Mutations in an antibody Fv against a PTS sugar transporter subunit IIA

The antibody covers a mostly helical face of its target, the PTS sugar transporter subunit IIA from Alcaligenaceae, along with a neighboring loop. One side of this face combines greasy side chains with lysines, and the other carries glutamates around a leucine and an alanine. Proteins of this family relay phosphate during bacterial sugar uptake. The structures and binding effects described here were all computed, and none was measured in the laboratory.

Target sequence: MVRVVLVMHQPLGSAFAHCAGHVLGCEPDIVLMDITPADSPEDKVIQLQAILAEAPATLVLTDIFGATPFNIARKAVEATQAQGARAELVTGTNLCMIIKALTGPRDNLQELVELVRASGAKGIVSACCTT

Starting Fv, heavy chain then light chain: VH: EVKLEESGGGLVQPGGSMKLSCAASGFNFKFNEMDWVRQSPEKGLEWVAEIDGPINNGAIHYAESVKGRFTVSRDDSKSSVYLQMNSLRAEDTGIYYCSGLLNFYWGQGTLVTVSA VL: QVVLTQSPGIMSASPGEKVTITCSASSSVDSIYWFQQKPGTSPKLWIYSTSYLASGVPARFRGSGSGTSYSLTISRMEAEDAATYYCQQSGSYPITFGGGTKLEIK

The predicted pose of the binder on its target:
């Protein structure tokens, strides 16, 4: 079963998990790593690697591409992949992506990545109304 | 294991009506989109309709060829999706598939024949 | 609406031959899905997001392309690969399929 981890600027991961729980009507199966300016990036990479090592496969979701949470996640995922374990990273997360990650089939990491990415893109609609 | 099973197909006269059903299991049906896709020798595979779950406000989309005549609906308590087809035409003849999760999964299809 | 044009419509290949099937889009798309269908069965997802093989698909299959030009390649044809292959886009409504390519074994 693919584990879902949010690595984001505090308090965004926690806020997403709260909203996901409201939408789903139950406690979401999410591991949170909210990042603050006081955190040591090197320490967080080590902590995240340990989390990734606990599951056969992990999908890591981050907020801003290129920001500190993304860089922490990228380093941990790359290190995990170098050890032959299964982990993938997707950035630019919206709530549609999180709900799909929790409700889609979680037995194939690469397929779940595609479903999540597509759900996120589908949820982005121009303000121009369509009926 | 994801399973989709269509039912309700058969023979119908032009101008008639028919309702197709699809029972789903093996995934979280409530939060995921479902599609109807049909197939005929003349047109091959043709997407018909999609109904979303609550994360996209249950959004519904139709192919232009069926808009105004077909209605897609869902019953999340029965994990089922439906296609109400009205004002049927000969060109609506084909095998109707229930499909979901970006067409990752397909049922076996149910045959609809519109013939005088 | 995005029109997908597949080429060829029908082809034959001997065992061990390299096979290439093309899918051309009327406007740029982000990716293409490929489906395999054998007579009397429903379509199966074969390749998703242009280049990823669906579960259980043999490694001799490859998908590639970008923009408006996409292809499915079989490095060495096998008898079990005889089927009809459809490309699909779902990046914009309406969702559209190519007309199919019937691949036969010689």
């Amino acid at each position: 079963m693919v584990r879902v981890v949010l690595v984001m600027h505090q308090p965004l991961g926690s806020a997403f998990a709260h909203c996901a729980g409201h939408v789903l009507g139950c406690e979401p199966d999410i591991v949170l790593m909210d990042i603050t300016p006081a955190d040591s990036p090197e320490d967080k990479v080590i902590q995240l690697q340990a989390i990734l090592a606990e599951a056969p496969a992990t999908l890591v979701l981050t907020d801003i591409f290129g920001a500190t949470p993304f860089n922490i996640a990228r380093k941990a995922v790359e290190a995990t992949q170098a050890q032959g374990a299964r982990a993938e990273l997707v950035t630019g997360t919206n709530l549609c992506m999180i709900i799909k990650a929790l409700t889609g089939p979680r037995d194939n990491l690469q397929e779940l990545v595609e479903l999540v990415r597509a759900s996120g893109a589908k949820g982005i609609v121009s303000a121009c109304c369509t009926t | 294991e994801v399973k989709l099973e269509e039912s309700g197909g058969g023979l119908v006269q032009p101008g008639g009506s028919m309702k197709l059903s699809c029972a789903a299991s093996g995934f979280n049906f409530k939060f995921n989109e479902m599609d109807w896709v049909r197939q005929s020798p003349e047109k091959g595979l043709e997407w018909v309709a999609e109904i979303d779950g609550p994360i996209n406000n249950g959004a519904i989309h139709y192919a232009e060829s069926v808009k105004g005549r077909f209605t897609v609906s869902r019953d999340d308590s029965k994990s089922s999706v439906y296609l109400q087809m009205n004002s049927l035409r000969a060109e609506d003849t084909g095998i109707y598939y229930c499909s979901g999760l970006l067409n990752f999964y397909w049922g076996q299809g149910t045959l609809v024949t519109v013939s005088a | 609406q995005v029109v997908l044009t597949q080429s060829p419509g029908i082809m034959s290949a001997s065992p061990g031959e390299k096979v290439t099937i093309t899918c051309s889009a009327s406007s740029s798309v982000d990716s293409i899905y490929w489906f395999q269908q054998k007579p009397g069965t429903s379509p199966k997802l074969w390749i998703y997001s242009t280049s990823y093989l669906a579960s259980g698909v043999p490694a001799r299959f490859r998908g590639s392309g970008s923009g408006t030009s996409y292809s499915l390649t079989i490095s060495r044809m096998e008898a079990e690969d005889a089927a009809t292959y459809y490309c699909q886009q779902s990046g914009s409504y309406p969702i559209t399929f190519g007309g199919g390519t019937k691949l036969e074994i010689k």

Residues are numbered sequentially along each chain. In the starting model, the heavy chain covered the greasy and basic side. Phe31 lay against the target's Val23, Leu24, Ile99 and Thr103, Glu33 formed a salt bridge with Lys100, and Glu50 and Asp52 did the same with Lys122. Heavy-chain Phe104 and light-chain Tyr33 and Tyr48 sat against the acidic side, around the target's Glu111 and Glu114. This was the first baseline.

The first candidate carried heavy-chain Gly53Asn + Ile55Val + Asn56Phe + Leu101Gly. Ile55 had packed on the target's Ile99 and Leu101 on its Pro105 and Leu115, while Asn56 made only glancing contact and Gly53 none that lasted. With these mutations introduced, the predicted affinity of the binder for the target fell, so the baseline stood. Val55 reached Cys96 and Ile99, and Phe56 covered Cys96, Lys122 and Gly123, but Gly101 merely grazed Leu115. The loss of a greasy side chain at 101 probably contributed.

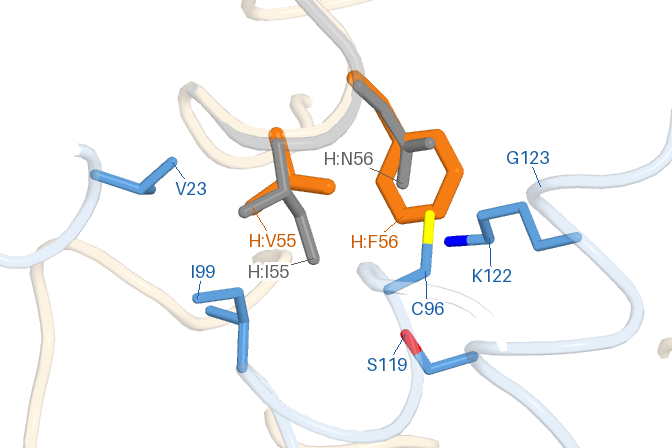
Heavy-chain Asn56Phe and Ile55Val near the target's Cys96, Ile99 and Lys122, with the old side chains gray, the new ones orange and the target's residues blue. Throughout, dashed lines are the polar contacts of just the one model drawn; the description keeps to bonds found in a majority of the models.

The next candidate combined heavy-chain Asn32Tyr with light-chain Tyr48Trp + Ser55Asn. Asn32 had hydrogen-bonded to the target's Lys100 and to the backbone of Thr103. Light-chain Tyr48 had packed on Gln110, Glu111 and Glu114, and the backbone of Ser55 had bonded to Glu111. Were these mutations made, recognition of the target would, by prediction, deteriorate sharply. The baseline was kept. The model settled on no reliable placement of the new side chains, so the contacts cannot say which mutation did the harm.

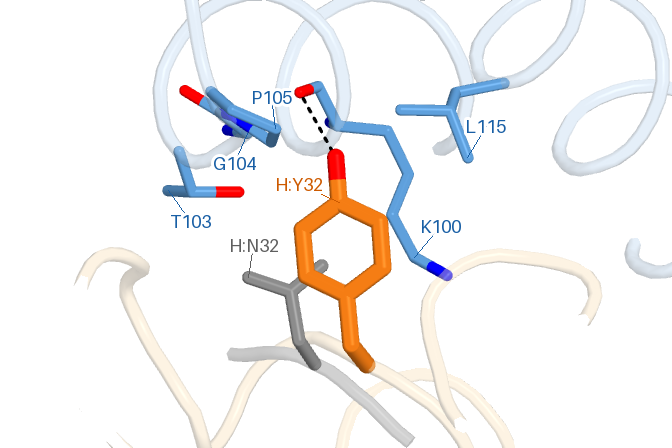
Heavy-chain Asn32Tyr near the target's Lys100, Thr103 and Gly104.

Heavy-chain Asn56Phe + Leu102Arg followed. Asn56 had only brushed the target's Cys96, Lys122 and Gly123, whereas Leu102 had packed on Leu115 and Ala118. For this binder, the pair was predicted to help binding, and both mutations were carried into a new baseline. Phe56 now packed firmly on the three residues Asn56 had brushed, and Arg102 kept the contacts of the leucine. Phe31 gave up Ile99 and Tyr105 gave up Pro105. The larger, nonpolar side chain at 56 plausibly helped, but the two mutations were not separated.

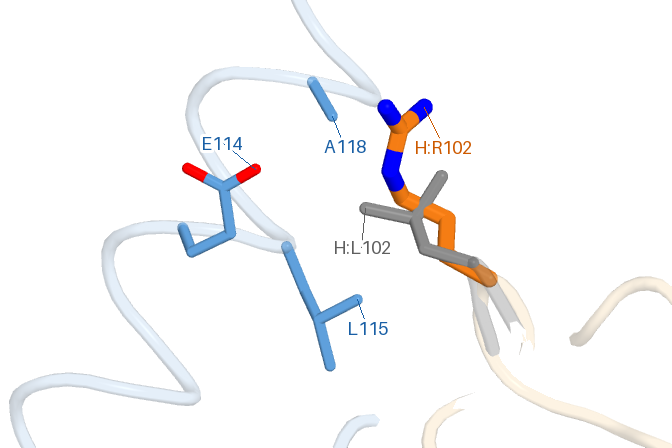
Heavy-chain Leu102Arg near the target's Glu114, Leu115 and Ala118.

Another candidate joined heavy-chain Leu101Phe + Arg102Glu to light-chain Tyr33Gly. Leu101 had packed on the target's Pro105 and Leu115, Arg102 on Leu115 and Ala118, and light-chain Tyr33 had both packed on and hydrogen-bonded to Glu114. Engineered into the running best, the three mutations were predicted to loosen binding to the target, and the baseline did not change. Phe101 gained Gly104, but Glu102 kept only Leu115, and Gly33 touched nothing steadily. Losing the tyrosine's bond and packing is a likely part of the cost.

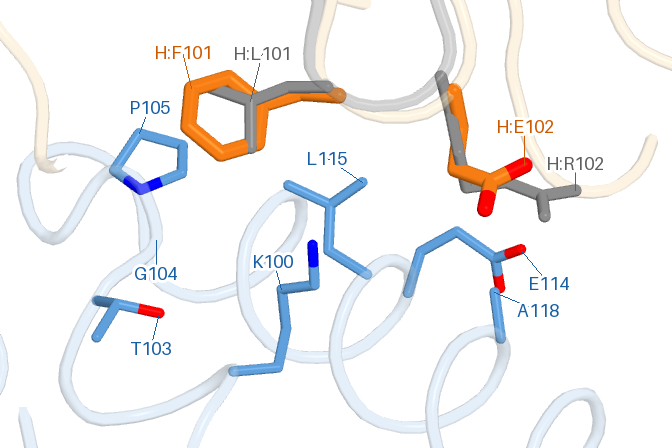
Heavy-chain Leu101Phe and Arg102Glu near the target's Pro105, Glu114, Leu115 and Ala118.

Heavy-chain Asp52Ser + Phe104Tyr was then tried with light-chain Tyr33Lys. Asp52 had formed a salt bridge with the target's Lys122, Phe104 had packed on Glu111, Glu114 and Leu115, and light-chain Tyr33 had engaged Glu114. With these introduced, the modelled affinity fell, and the baseline stayed in place. Ser52 kept a hydrogen bond to Lys122, Tyr104 lost Glu114, and Lys33 found no steady partner. Glu33 newly paired with Lys122, but Arg102 left Leu115 and Ala118 and came close to that same lysine. Removing a negative charge beside Lys122 probably hurt.

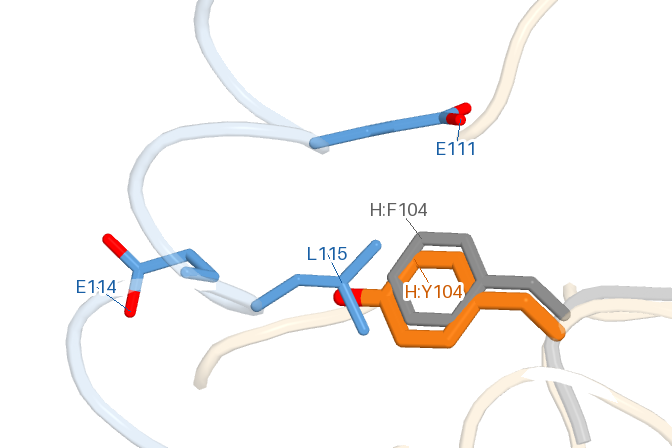
Heavy-chain Phe104Tyr near the target's Glu111, Glu114 and Leu115.

A four-part candidate came next: heavy-chain Asn32Tyr + Phe56His + Arg102Thr and light-chain Tyr48His. In the baseline, Asn32 bonded to the target's Lys100 and the Thr103 backbone, Phe56 packed on Cys96, Lys122 and Gly123, and Arg102 on Leu115 and Ala118. Light-chain Tyr48 packed on Gln110, Glu111 and Glu114 and bonded to the Glu111 backbone. Were all four made, recognition was predicted to deteriorate severely, so none was kept. Tyr32 found new bonds to the backbone of Lys100 and Gly104, but His56 lost Gly123, Thr102 hardly met its old partners, and His48 lost Glu114. The losses were spread out, and no single mutation can be blamed.

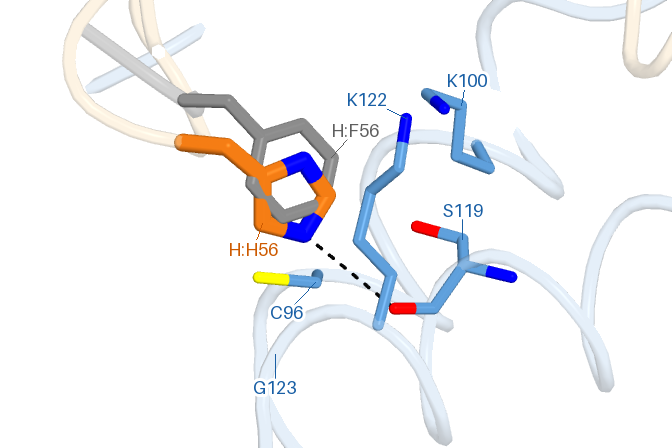
Heavy-chain Phe56His near the target's Cys96, Lys122 and Gly123.

Heavy-chain Asn28Ser + Asn32Phe and light-chain Tyr48Asp + Tyr52Phe formed the following candidate. Asn28 had packed on the target's Thr103 and light-chain Tyr52 on Gln110, while Asn32 and Tyr48 held the contacts already described. For this binder, the combination was predicted to hinder binding badly, and the baseline remained. No trustworthy pose emerged, so new contacts cannot be read. One possible factor is charge, since Asp48 would put a negative group in a region that already holds the target's Glu111 and Glu114.

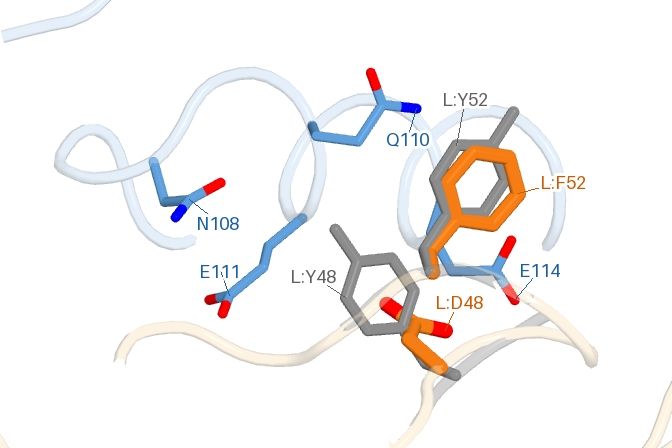
Light-chain Tyr48Asp and Tyr52Phe, laid onto the earlier design's pose, near the target's Gln110, Glu111 and Glu114.

Heavy-chain Phe56Gln + Leu101Ile was paired with light-chain Tyr48His. Phe56 had covered the target's Cys96, Lys122 and Gly123, Leu101 had packed on Pro105 and Leu115, and Tyr48 had held Gln110, Glu111 and Glu114. Engineered into the running best, the set was predicted to preserve binding at about the same level, and it was not carried forward. Gln56 kept only Lys122, Ile101 kept both partners, and His48 kept Gln110 and Glu111. Arg102 gained a salt bridge with Glu114, though it also neared the target's Arg117. That new charge pair may have offset the lost packing.

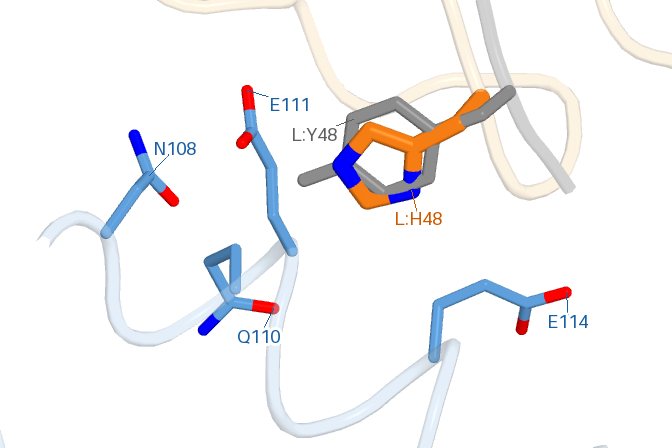
Light-chain Tyr48His near the target's Gln110, Glu111 and Glu114.

The candidate after that carried heavy-chain Ile55Val and light-chain Tyr48Gln. Ile55 now packed on the target's Cys96 and Ile99, and Tyr48 made its usual contacts with Gln110, Glu111 and Glu114. With both introduced, the predicted affinity fell steeply, and the baseline held. Val55 kept both of its partners, while Gln48 kept only Glu111, and light-chain Tyr33 stopped packing on Glu114. The contacts point toward the loss of the aromatic ring at light-chain 48, although the pair was tested together.

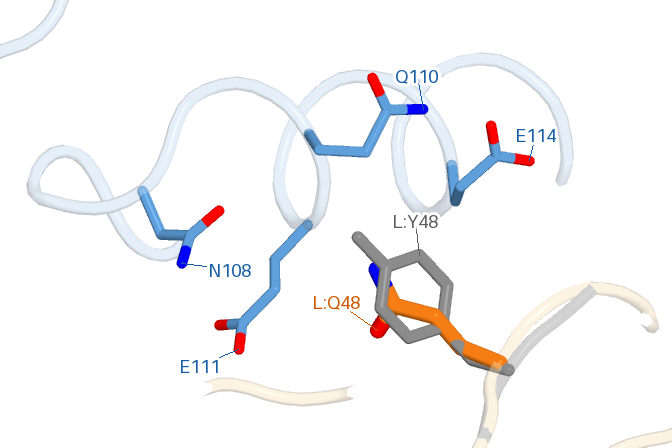
Light-chain Tyr48Gln near the target's Gln110, Glu111 and Glu114.

Heavy-chain Asn32Arg was then combined with light-chain Tyr52Gln. Asn32 had bonded to the target's Lys100 and the Thr103 backbone, and Tyr52 had packed on Gln110. Were the two made, recognition was predicted to deteriorate greatly, leaving the baseline as it was. The interface was not modelled with confidence. A positive side chain placed near Lys100 would be expected to meet repulsion, which may be part of the answer.

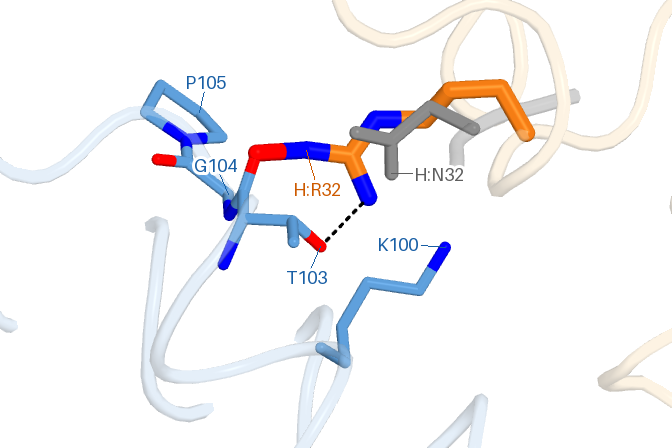
Heavy-chain Asn32Arg near the target's Lys100, Thr103, Gly104 and Pro105.

Next came heavy-chain Phe31Leu + Phe56Tyr + Leu101Val with light-chain Tyr48Phe. Phe31 had packed on the target's Val23, Leu24 and Thr103; the other three held their baseline contacts. For this binder, the set was predicted to hinder binding, and it was dropped. Leu31 kept only Thr103. Tyr56 retained its packing and added hydrogen bonds to Ser119, Val101 held Pro105 and Leu115, and Phe48 kept its packing but lost the bond to the Glu111 backbone. The smaller side chain at 31, which left Val23 and Leu24 uncovered, is a reasonable suspect.

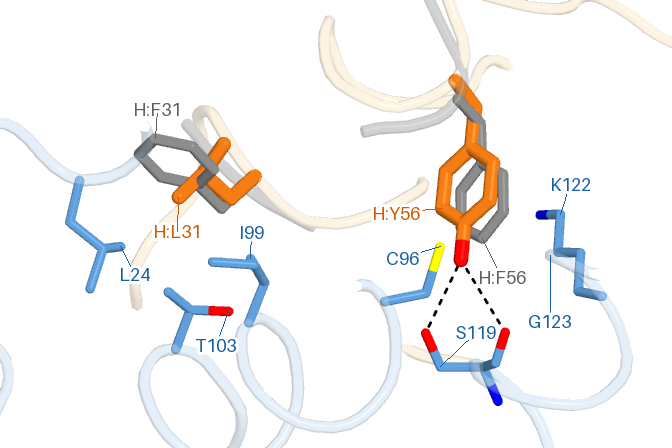
Heavy-chain Phe56Tyr and Phe31Leu near the target's Leu24, Cys96, Thr103 and Ser119.

Heavy-chain Pro54Val + Ile55Val + Leu101Pro was the next candidate. Pro54 had no steady contact, Ile55 packed on the target's Cys96 and Ile99, and Leu101 on Pro105 and Leu115. Engineered into the running best, the three were predicted to tighten binding to the target, and all became part of the baseline. Val54 still touched nothing, Val55 kept Ile99, and Pro101 kept both partners. Elsewhere, heavy-chain Val2 and Phe27 came to rest on Pro105, and the backbone of Asn28 bonded to that of Thr103. Light-chain Ser49 and Tyr93 each lost a hydrogen bond. The added nonpolar contact at Pro105 may explain the gain, with credit shared.

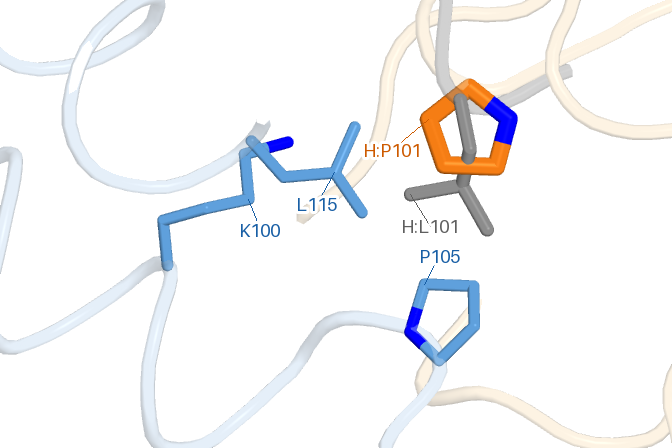
Heavy-chain Leu101Pro near the target's Lys100, Pro105 and Leu115.

Against this baseline, heavy-chain Asn28Ser + Glu33Asp + Arg102Tyr was tried. Asn28 packed on and backbone-bonded to the target's Thr103, Glu33 formed a salt bridge with Lys100, and Arg102 packed on Leu115 and Ala118 with Arg117 nearby. With these introduced, the computed affinity fell, and the baseline was retained. Ser28 kept its contacts, and Tyr102 spread further, onto Ser119 and Lys122. Asp33, however, was left with only slight contact to Lys100. Its shorter side chain probably cost the salt bridge.

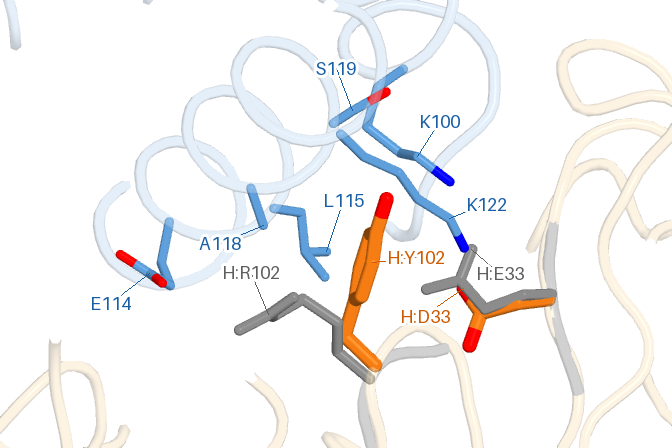
Heavy-chain Arg102Tyr and Glu33Asp near the target's Lys100, Leu115, Ala118 and Lys122.

Heavy-chain Phe56Asn + Arg102Leu restored the starting residues at both positions. Phe56 had packed on the target's Cys96, Lys122 and Gly123, and Arg102 on Leu115 and Ala118. Were the pair made, recognition was predicted to deteriorate, so the baseline kept Phe56 and Arg102. Asn56 scarcely met Lys122, while Leu102 held its partners. Light-chain Tyr48 and Ser55 also lost their contacts with Glu111. The small, polar asparagine likely gave up useful packing.

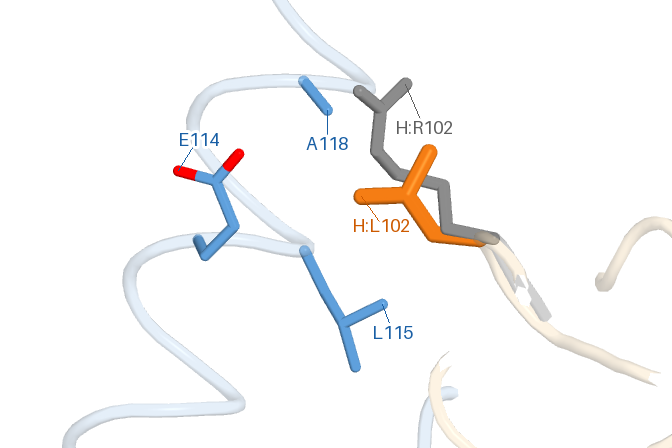
Heavy-chain Arg102Leu near the target's Glu114, Leu115 and Ala118.

Heavy-chain Asn28Asp was joined by light-chain Tyr52Asn + Ser90His + Gly91Asn. Asn28 had packed on and backbone-bonded to the target's Thr103, Tyr52 had packed on Gln110, and Ser90 and Gly91 had no steady contact. For this binder, the four were predicted to help binding, and all were carried forward. Asp28 kept both contacts with Thr103, whereas Asn52, His90 and Asn91 touched nothing steadily. Arg102 gained a salt bridge with Glu114, and Pro101 lost Leu115. The new charge pair may have helped, but the direct contacts of the mutated residues do not explain the gain.

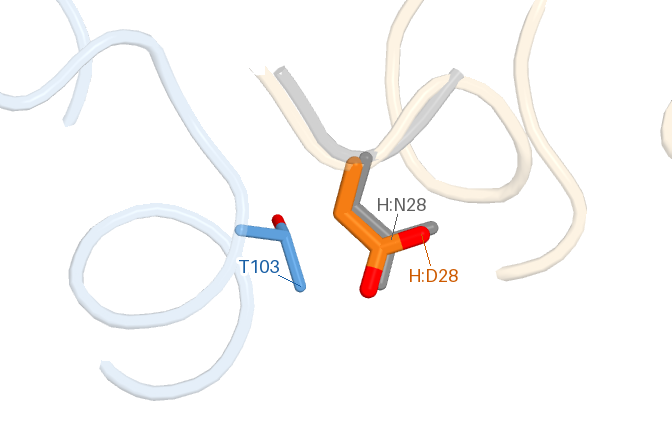
Heavy-chain Asn28Asp near the target's Thr103.

That last candidate was the best of the run, and its binding was predicted to be far stronger than that of the starting Fv. It differs from the start by heavy-chain Asn28Asp + Pro54Val + Ile55Val + Asn56Phe + Leu101Pro + Leu102Arg and light-chain Tyr52Asn + Ser90His + Gly91Asn.

Best design, heavy chain then light chain: VH: EVKLEESGGGLVQPGGSMKLSCAASGFDFKFNEMDWVRQSPEKGLEWVAEIDGVVFNGAIHYAESVKGRFTVSRDDSKSSVYLQMNSLRAEDTGIYYCSGPRNFYWGQGTLVTVSA VL: QVVLTQSPGIMSASPGEKVTITCSASSSVDSIYWFQQKPGTSPKLWIYSTSNLASGVPARFRGSGSGTSYSLTISRMEAEDAATYYCQQHNSYPITFGGGTKLEIK

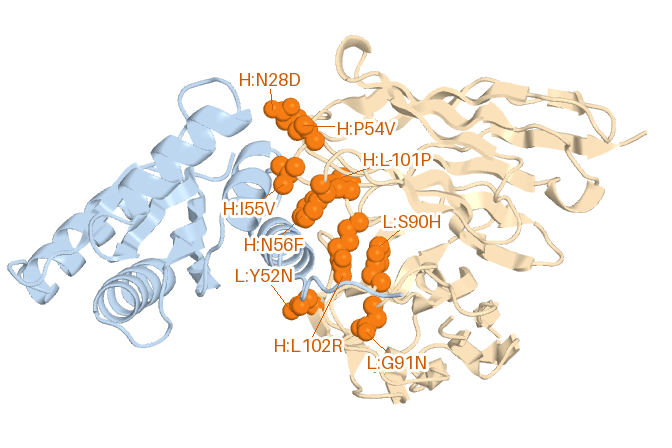
The whole final complex, with the target pale blue, the binder pale orange and the side chains that differ from the start shown as orange spheres.

For this target, the predictions favor a heavy chain that meets lysines with acids and greasy patches with nonpolar side chains. Glu33 suits Lys100, and Glu50 and Asp52 suit Lys122, although Glu50 was never varied. Position 31 favors phenylalanine over Val23 and Leu24. Position 32 favors asparagine, since every candidate with tyrosine, phenylalanine or arginine there fared far worse, always alongside other mutations. Valine served at 55, and phenylalanine is favored at 56, though glutamine was tolerated in one combination. Position 101 accepted proline, while glycine there came with a loss.

Heavy-chain Arg102 is favored beside Leu115, Ala118 and Glu114; leucine, threonine, glutamate and tyrosine there all appeared in weaker candidates. Phe104 is best left alone on present evidence. On the light chain, Tyr33 and Tyr48 suit the glutamate side, and glycine or lysine at 33 and aspartate or glutamine at 48 are best avoided. Histidine at 48 gave mixed results. Light-chain Tyr52 seems dispensable, as its loss accompanied a predicted gain. Because nearly every mutation was tested in company, these are preferences to test one at a time.